# Editing a nanobody against a phage integrase domain

The target is a phage integrase central domain-containing protein from Orbaceae.

Target sequence: MSTFKKVATDWFKVKSSKGLIEITLKGIWNSLELHIFPYIGNSSIFKIKAKDFTKVMEPLRANGKLETIKRLCQRINEIMFML

Starting nanobody, numbered sequentially along the chain: EVQLQASGGGLVQAGGSLRLSCAASGRTLIFYDSAWFRQAPGKEREFVTAIKAITGRTSYTDSVKGRFTISRDNAKNTVYLEMNSLKPEDTAVYYCATIDLSYDYNLPDESDWEYWGQGTQVTVSS

A model of the two together, with the target as the first chain:
């Protein structure tokens, strides 16, 4: 019903209205589409646990993408606070 | 809700070019993925091309790759289909469709798409 992707979309529409430049907005959405939505996008927002996010981050950690992980965690926290 | 108006069709000789437009009203297309489908006489409607909201990534059915280009102009709230090197088998009614970027869909499955335009006729003569 309320999937992670649906909540993230509502968050993104709000964030888009805050005067961020277009390339920043494209980068934010692209990172969610590449790294998050394929794994938990269709998951119920109320059933996602911390281990699910840790599991999704494993490929990024294995490739040394620590800044990408940091930014994604910040975005995920903001999305979850929309509830 | 989104209302879509497709235009720009017509009669053109093989090898020619046309540019179709799909103007949206009601809501901005910024948060919508957009697609073109087409329906030749006696055939089912088929996927032609799509462009994703935000990132602008495109997809094309094999038969139009290299000849057709989808694009969008957010300021005009319009999606375009530029068709070059047209062939008689491109003859069809062309439809534009959109869907909110929050939904999952399969590109060729027309039943997944949310809003549809009326269609514009493209006829390619030999």
């Amino acid at each position: 019903m309320s999937t992670f992707k649906k909540v993230a979309t509502d968050w993104f529409k709000v964030k888009s209205s805050k005067g961020l430049i277009e390339i920043t907005l494209k980068g934010i959405w692209n990172s969610l589409e590449l790294h998050i939505f394929p794994y938990i996008g269709n998951s119920s927002i109320f059933k996602i646990k911390a281990k699910d996010f840790t599991k999704v981050m494993e490929p990024l950690r294995a490739n040394g993408k620590l800044e990408t992980i940091k930014r994604l965690c910040q975005r995920i926290n903001e999305i979850m606070f929309m509830l | 809700e989104v209302q879509l108006q497709a235009s720009g069709g017509g009669l053109v000789q093989a090898g020619g070019s046309l540019r179709l437009s799909c103007a949206a009203s009601g809501r901005t297309l910024i948060f919508y993925d957009s697609a073109w489908f087409r329906q030749a006489p006696g055939k089912e409607r088929e996927f032609v091309t799509a462009i994703k909201a935000i990132t602008g990534r495109t997809s094309y059915t094999d038969s139009v790759k290299g000849r057709f280009t989808i694009s969008r102009d957010n300021a005009k709230n319009t999606v375009y289909l530029e068709m070059n090197s047209l062939k008689p088998e491109d003859t069809a009614v062309y439809y534009c469709a959109t869907i909110d970027l929050s939904y999952d869909y399969n590109l060729p499955d027309e039943s997944d798409w949310e809003y549809w335009g009326q269609g514009t006729q493209v006829t390619v003569s030999s």

All structures and effects described here are computed, and none has been confirmed by experiment.

## L101->F

The starting nanobody is the first parent, the best design so far and the one that receives each edit. Its L101, in CDR3, rests against the target's helical residues T9 and W29. With L101->F, predicted binding is much weaker. The model cannot place this design on the target with confidence, so any explanation is an inference: a rigid ring may not fit the space that leucine occupies.

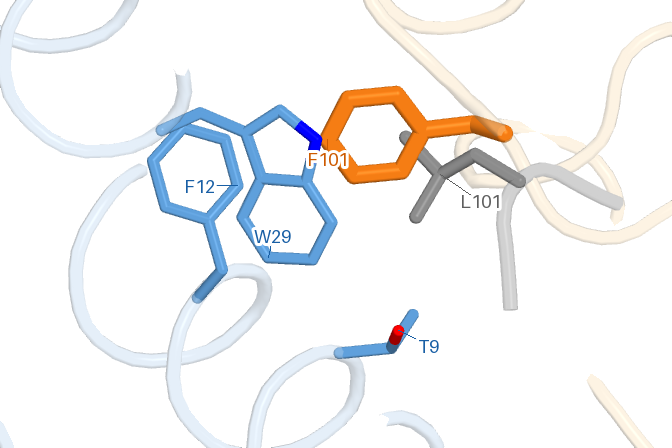
L101->F beside target T9, F12 and W29, with the old side chain in gray, the new one in orange and target residues in blue. Throughout, dashed lines are the polar contacts of just the one model drawn; only those that persist from model to model count as bonds in the text.

## F31->L

In CDR1, F31 lies against F12, K13 and S16 on a target helix. F31->L is expected to reduce affinity sharply. No reliable pose emerges. Leucine remains hydrophobic but lacks a flat ring, which may be what suits target F12 and the aliphatic part of K13.

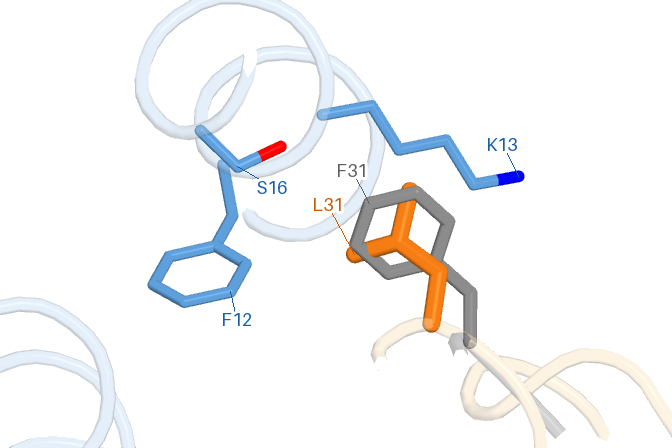
F31->L with target F12, K13 and S16.

## L101->E

This design puts a negative charge in place of the leucine that contacts target T9 and W29. The calculation strongly disfavors it and leaves its placement uncertain. A carboxylate is costly to strip of water, and probably makes a poor partner for the tryptophan ring.

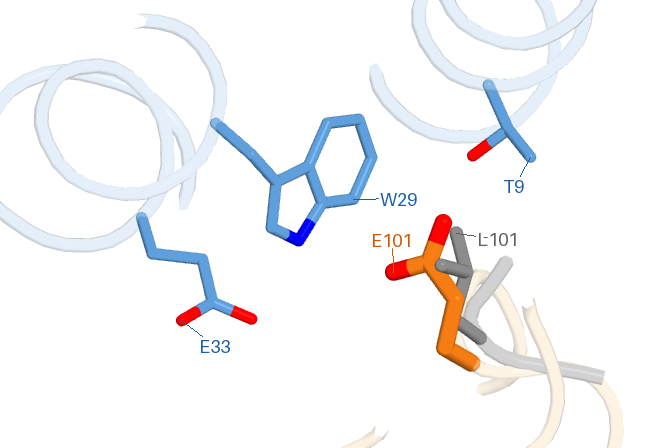
L101->E, laid onto the parent's pose, with target T9, W29 and E33.

## L101->Y

Tyrosine brings a ring and a hydroxyl to L101's spot against target T9 and W29. Predicted binding is far weaker, and the model settles on no dependable complex. Together with phenylalanine, this suggests that a neighboring tryptophan does not guarantee room for an aromatic partner.

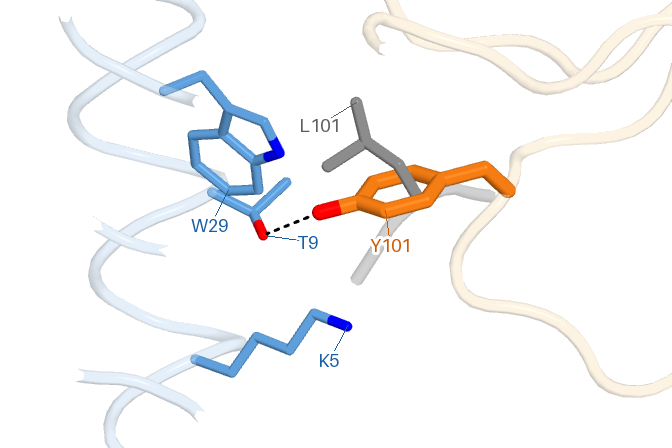
L101->Y with target K5, T9 and W29.

## S102->Y

S102, the next residue in CDR3, sits against target K6 and T9. S102->Y is expected to reduce affinity. The resulting pose is too uncertain to read contacts from, though a bulky ring could be hard to accommodate so near the helix.

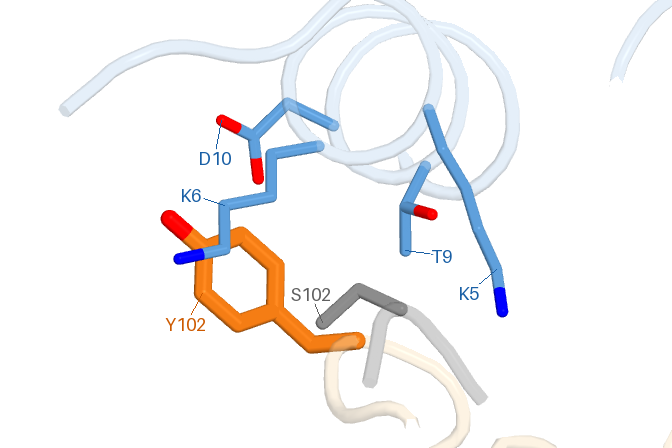
S102->Y with target K5, K6, T9 and D10.

## S102->G

Here the serine that touches target K6 and T9 loses its side chain altogether. Predicted binding is essentially unchanged. G102 only grazes target K5, K6 and T9, which suggests that the serine side chain contributes little.

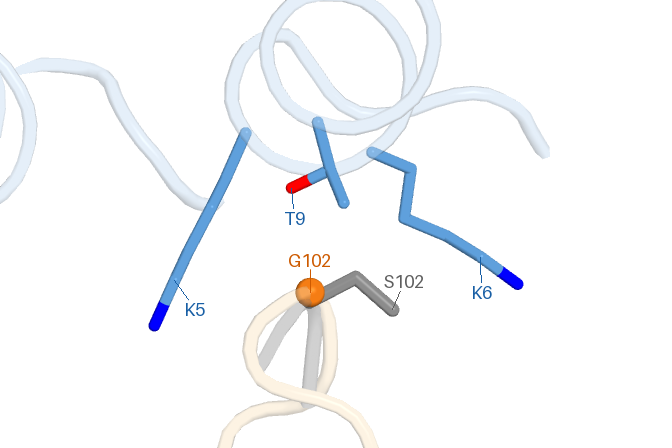
S102->G with target K5, K6 and T9.

## K52->H

K52, in CDR2, makes only marginal contact with target E33. K52->H is heavily disfavored by the calculation. There is no trustworthy pose, and so slight an original contact does not explain the size of the loss. Lysine's reach and positive charge may matter near the glutamate, since histidine is shorter and mostly neutral.

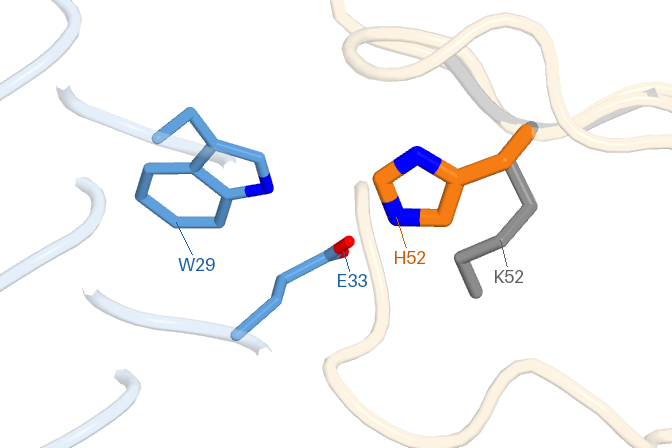
K52->H, laid onto the parent's pose, with target W29 and E33.

## L101->F / D104->T

Two CDR3 residues change together. L101 contacts target T9 and W29, while D104 forms a salt bridge with target K5 and a hydrogen bond to N42, in a target loop. The pair is expected to reduce affinity greatly, and the binding mode is unresolved. L101->F causes a large loss alone, so the effect of threonine cannot be separated out.

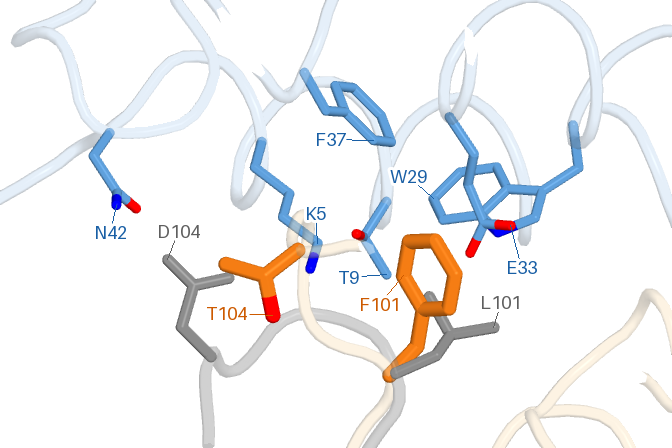
L101->F / D104->T, laid onto the parent's pose, with target K5, T9, W29, E33, F37 and N42.

## F31->V / D104->Q

Valine replaces the ring that meets target F12, K13 and S16, and neutral glutamine replaces the aspartate that engages target K5 and N42. Predicted binding is much weaker. The model offers no convincing arrangement of the two proteins. Losing the ring is a plausible cause, given the leucine result, but neither edit is tested alone.

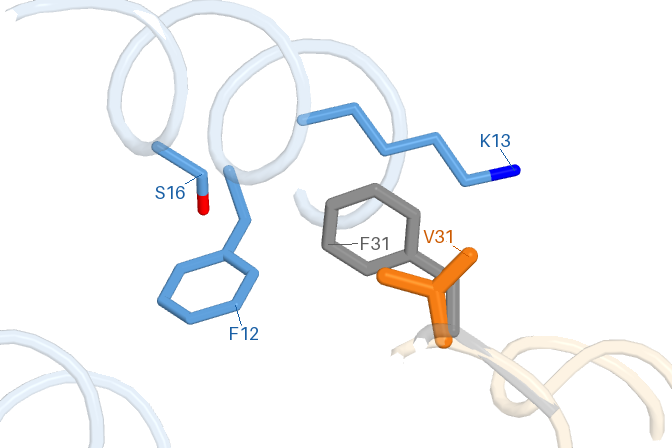
The F31->V edit, laid onto the parent's pose, with target F12, K13 and S16.

## S102->N

S102->N places a short amide where serine contacts target K6 and T9. The calculation disfavors this design and cannot locate it reliably on the target. Asparagine branches close to the backbone, as tyrosine does, and may crowd the helix in a way that serine and glycine do not.

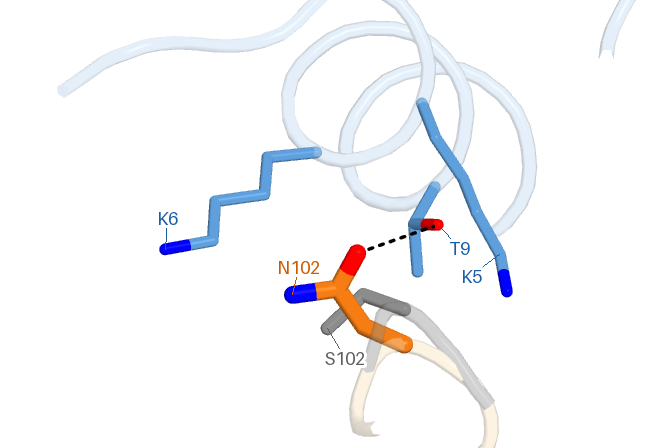
S102->N with target K5, K6 and T9.

## L101->F / S102->E

These edits alter adjacent binder residues: L101, against target T9 and W29, and S102, against K6 and T9. Together they are expected to reduce affinity severely. No credible pose results. Whatever attraction glutamate might have for the nearby target lysines, it does not rescue a design carrying F101, and its own effect remains unknown.

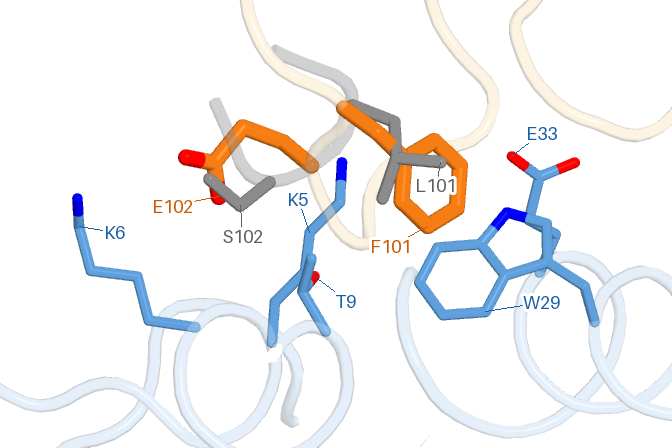
L101->F / S102->E, laid onto the parent's pose, with target K5, K6, T9, W29 and E33.

## L101->Q

Glutamine offers a polar but uncharged replacement for the leucine on target T9 and W29. Predicted binding is again far weaker, with the complex poorly defined. Charge alone is therefore unlikely to explain the glutamate result, and the site seems to need a side chain that is both nonpolar and compact.

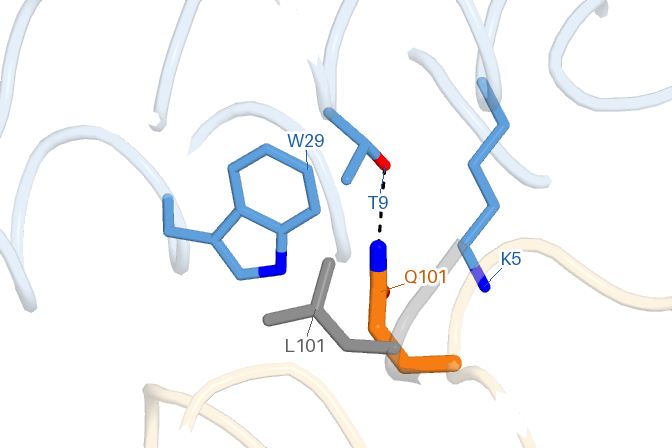
L101->Q with target K5, T9 and W29.

## S102->Q

S102->Q gives the position against target K6 and T9 an amide one carbon longer than asparagine's. The calculation shows no clear preference, and the parent stays. Q102 keeps both contacts. Size alone evidently does not decide this position, and the longer, flexible stem may let glutamine carry its bulk clear of the helix.

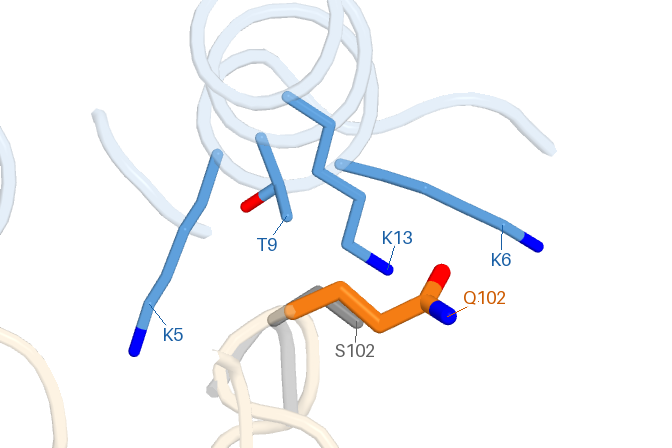
S102->Q with target K5, K6, T9 and K13.

## F31->I

Isoleucine takes the place of the phenylalanine resting on target F12, K13 and S16. This edit is strongly disfavored by the calculation, which yields no firm pose. Designs with leucine, valine or isoleucine here all fare badly, suggesting that hydrophobicity cannot substitute for a broad aromatic face.

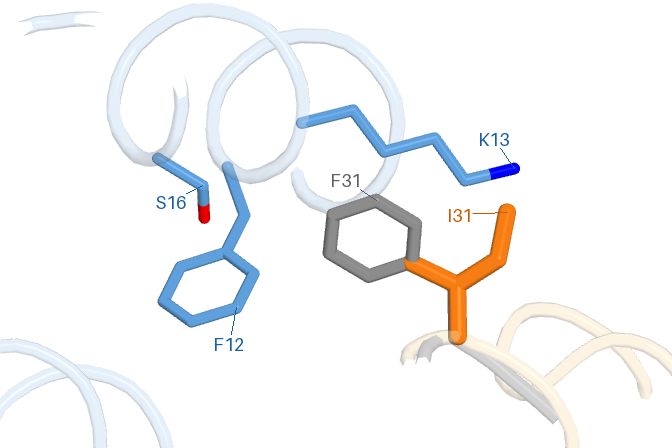
F31->I, laid onto the parent's pose, with target F12, K13 and S16.

## L101->I

L101->I keeps the size of the residue touching target T9 and W29 but moves its branch nearer the backbone. The edit is expected to enhance affinity, and this design becomes the parent.

I101 retains both contacts and adds a backbone hydrogen bond to target K5. Binder Y103 gains a backbone hydrogen bond to K5 as well. Isoleucine supplies the compact, nonpolar shape that the aromatic and polar replacements lack, and its branching may hold CDR3 in a conformation that presents the backbone to the lysine.

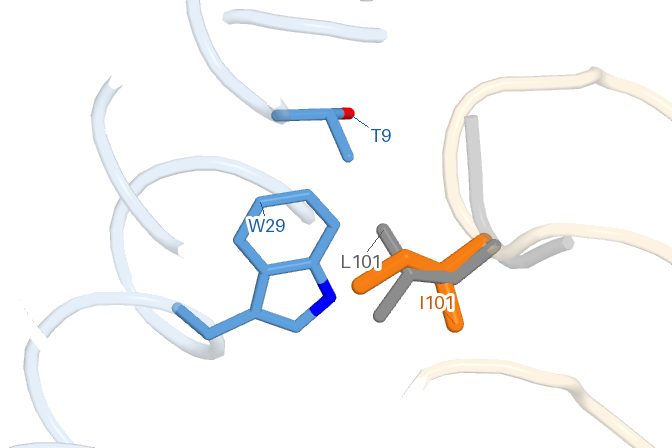
L101->I with target T9 and W29.

## F31->W / Y103->E

On the parent carrying I101, this design edits both CDR1 and CDR3. F31 contacts target F12, K13 and S16, while Y103, which lies against target K6 in the starting design, has its backbone hydrogen bond to K5. Predicted binding is stronger, and both edits carry forward.

W31 stays on target F12 and K13, though no longer on S16. E103 keeps the backbone bond and adds a salt bridge with target K6. Elsewhere two salt bridges disappear: binder D100 with target K13, and binder D104 with target K5. A larger ring fits the apparent aromatic preference at 31, and an acid complements the lysine, but the gain cannot be assigned to either edit alone.

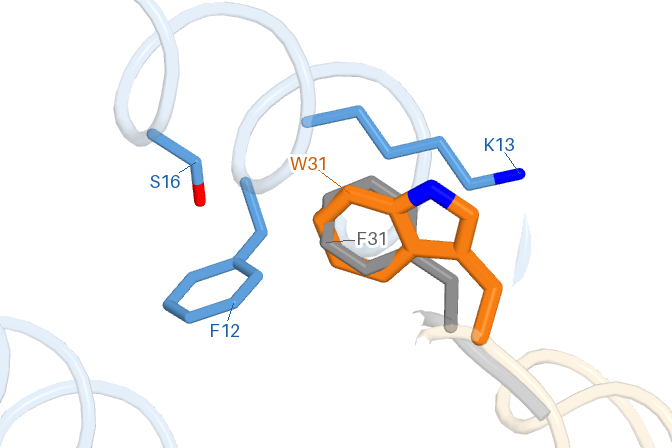
The F31->W edit with target F12, K13 and S16.

## D104->I

In the parent carrying W31, I101 and E103, D104 simply rests against target N42. D104->I is favored by the calculation and is kept.

I104 packs against target K5, G41 and N42, reaching both the helix and the loop. With the aspartate's salt bridge already gone, there is probably little to lose by removing its charge, and a nonpolar side chain can cover the lysine's aliphatic stem and the loop surface. The earlier threonine and glutamine edits come with other changes and a different parent, so they offer no direct comparison.

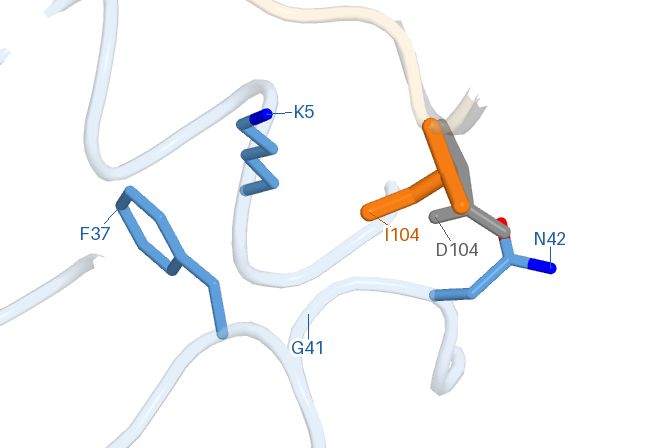
D104->I with target K5, F37, G41 and N42.

## The final design

The best design overall combines F31->W / L101->I / Y103->E / D104->I. Its predicted binding is much stronger than that of the starting nanobody, and its interface is modelled with confidence.

Final sequence: EVQLQASGGGLVQAGGSLRLSCAASGRTLIWYDSAWFRQAPGKEREFVTAIKAITGRTSYTDSVKGRFTISRDNAKNTVYLEMNSLKPEDTAVYYCATIDISEIYNLPDESDWEYWGQGTQVTVSS

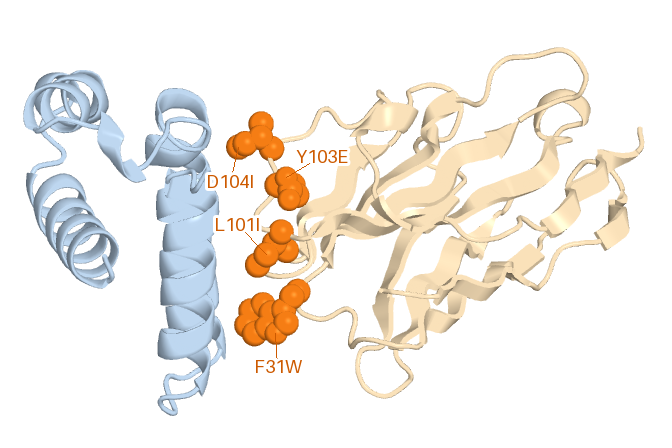
The whole final complex, with the target in pale blue, the binder in pale orange and the side chains that differ from the start as orange spheres.

## What this target wants from a binder

The predictions favor two differently shaped hydrophobic anchors. Binder position 31 calls for an aromatic ring against target F12 and K13, either phenylalanine or the tryptophan introduced alongside E103. Position 101 calls for a compact aliphatic side chain against target T9 and W29, with isoleucine preferred over leucine.

The rest of the CDR3 contact centers on target K5 and K6. The backbone at binder 101 and 103 hydrogen bonds to K5, glutamate at 103 pairs with K6, and isoleucine at 104 is favored against K5, G41 and N42 once the other edits are in place. Serine, glycine and glutamine perform about equally at 102.

CDR2 completes the modelled interface with unchanged residues. Binder I54 contacts target F12 and W29, and T55 contacts N30. K52 and R57 both form salt bridges with target E33, and R57 also hydrogen bonds to N30. Only K52 among these is tested, and the result supports keeping the lysine.

The calculations argue against aliphatic replacements at 31, aromatic or polar side chains at 101, tyrosine or asparagine at 102, and histidine at 52. They do not demand that every salt bridge be preserved, since the final design gives up two of the original ones and still has the strongest predicted binding.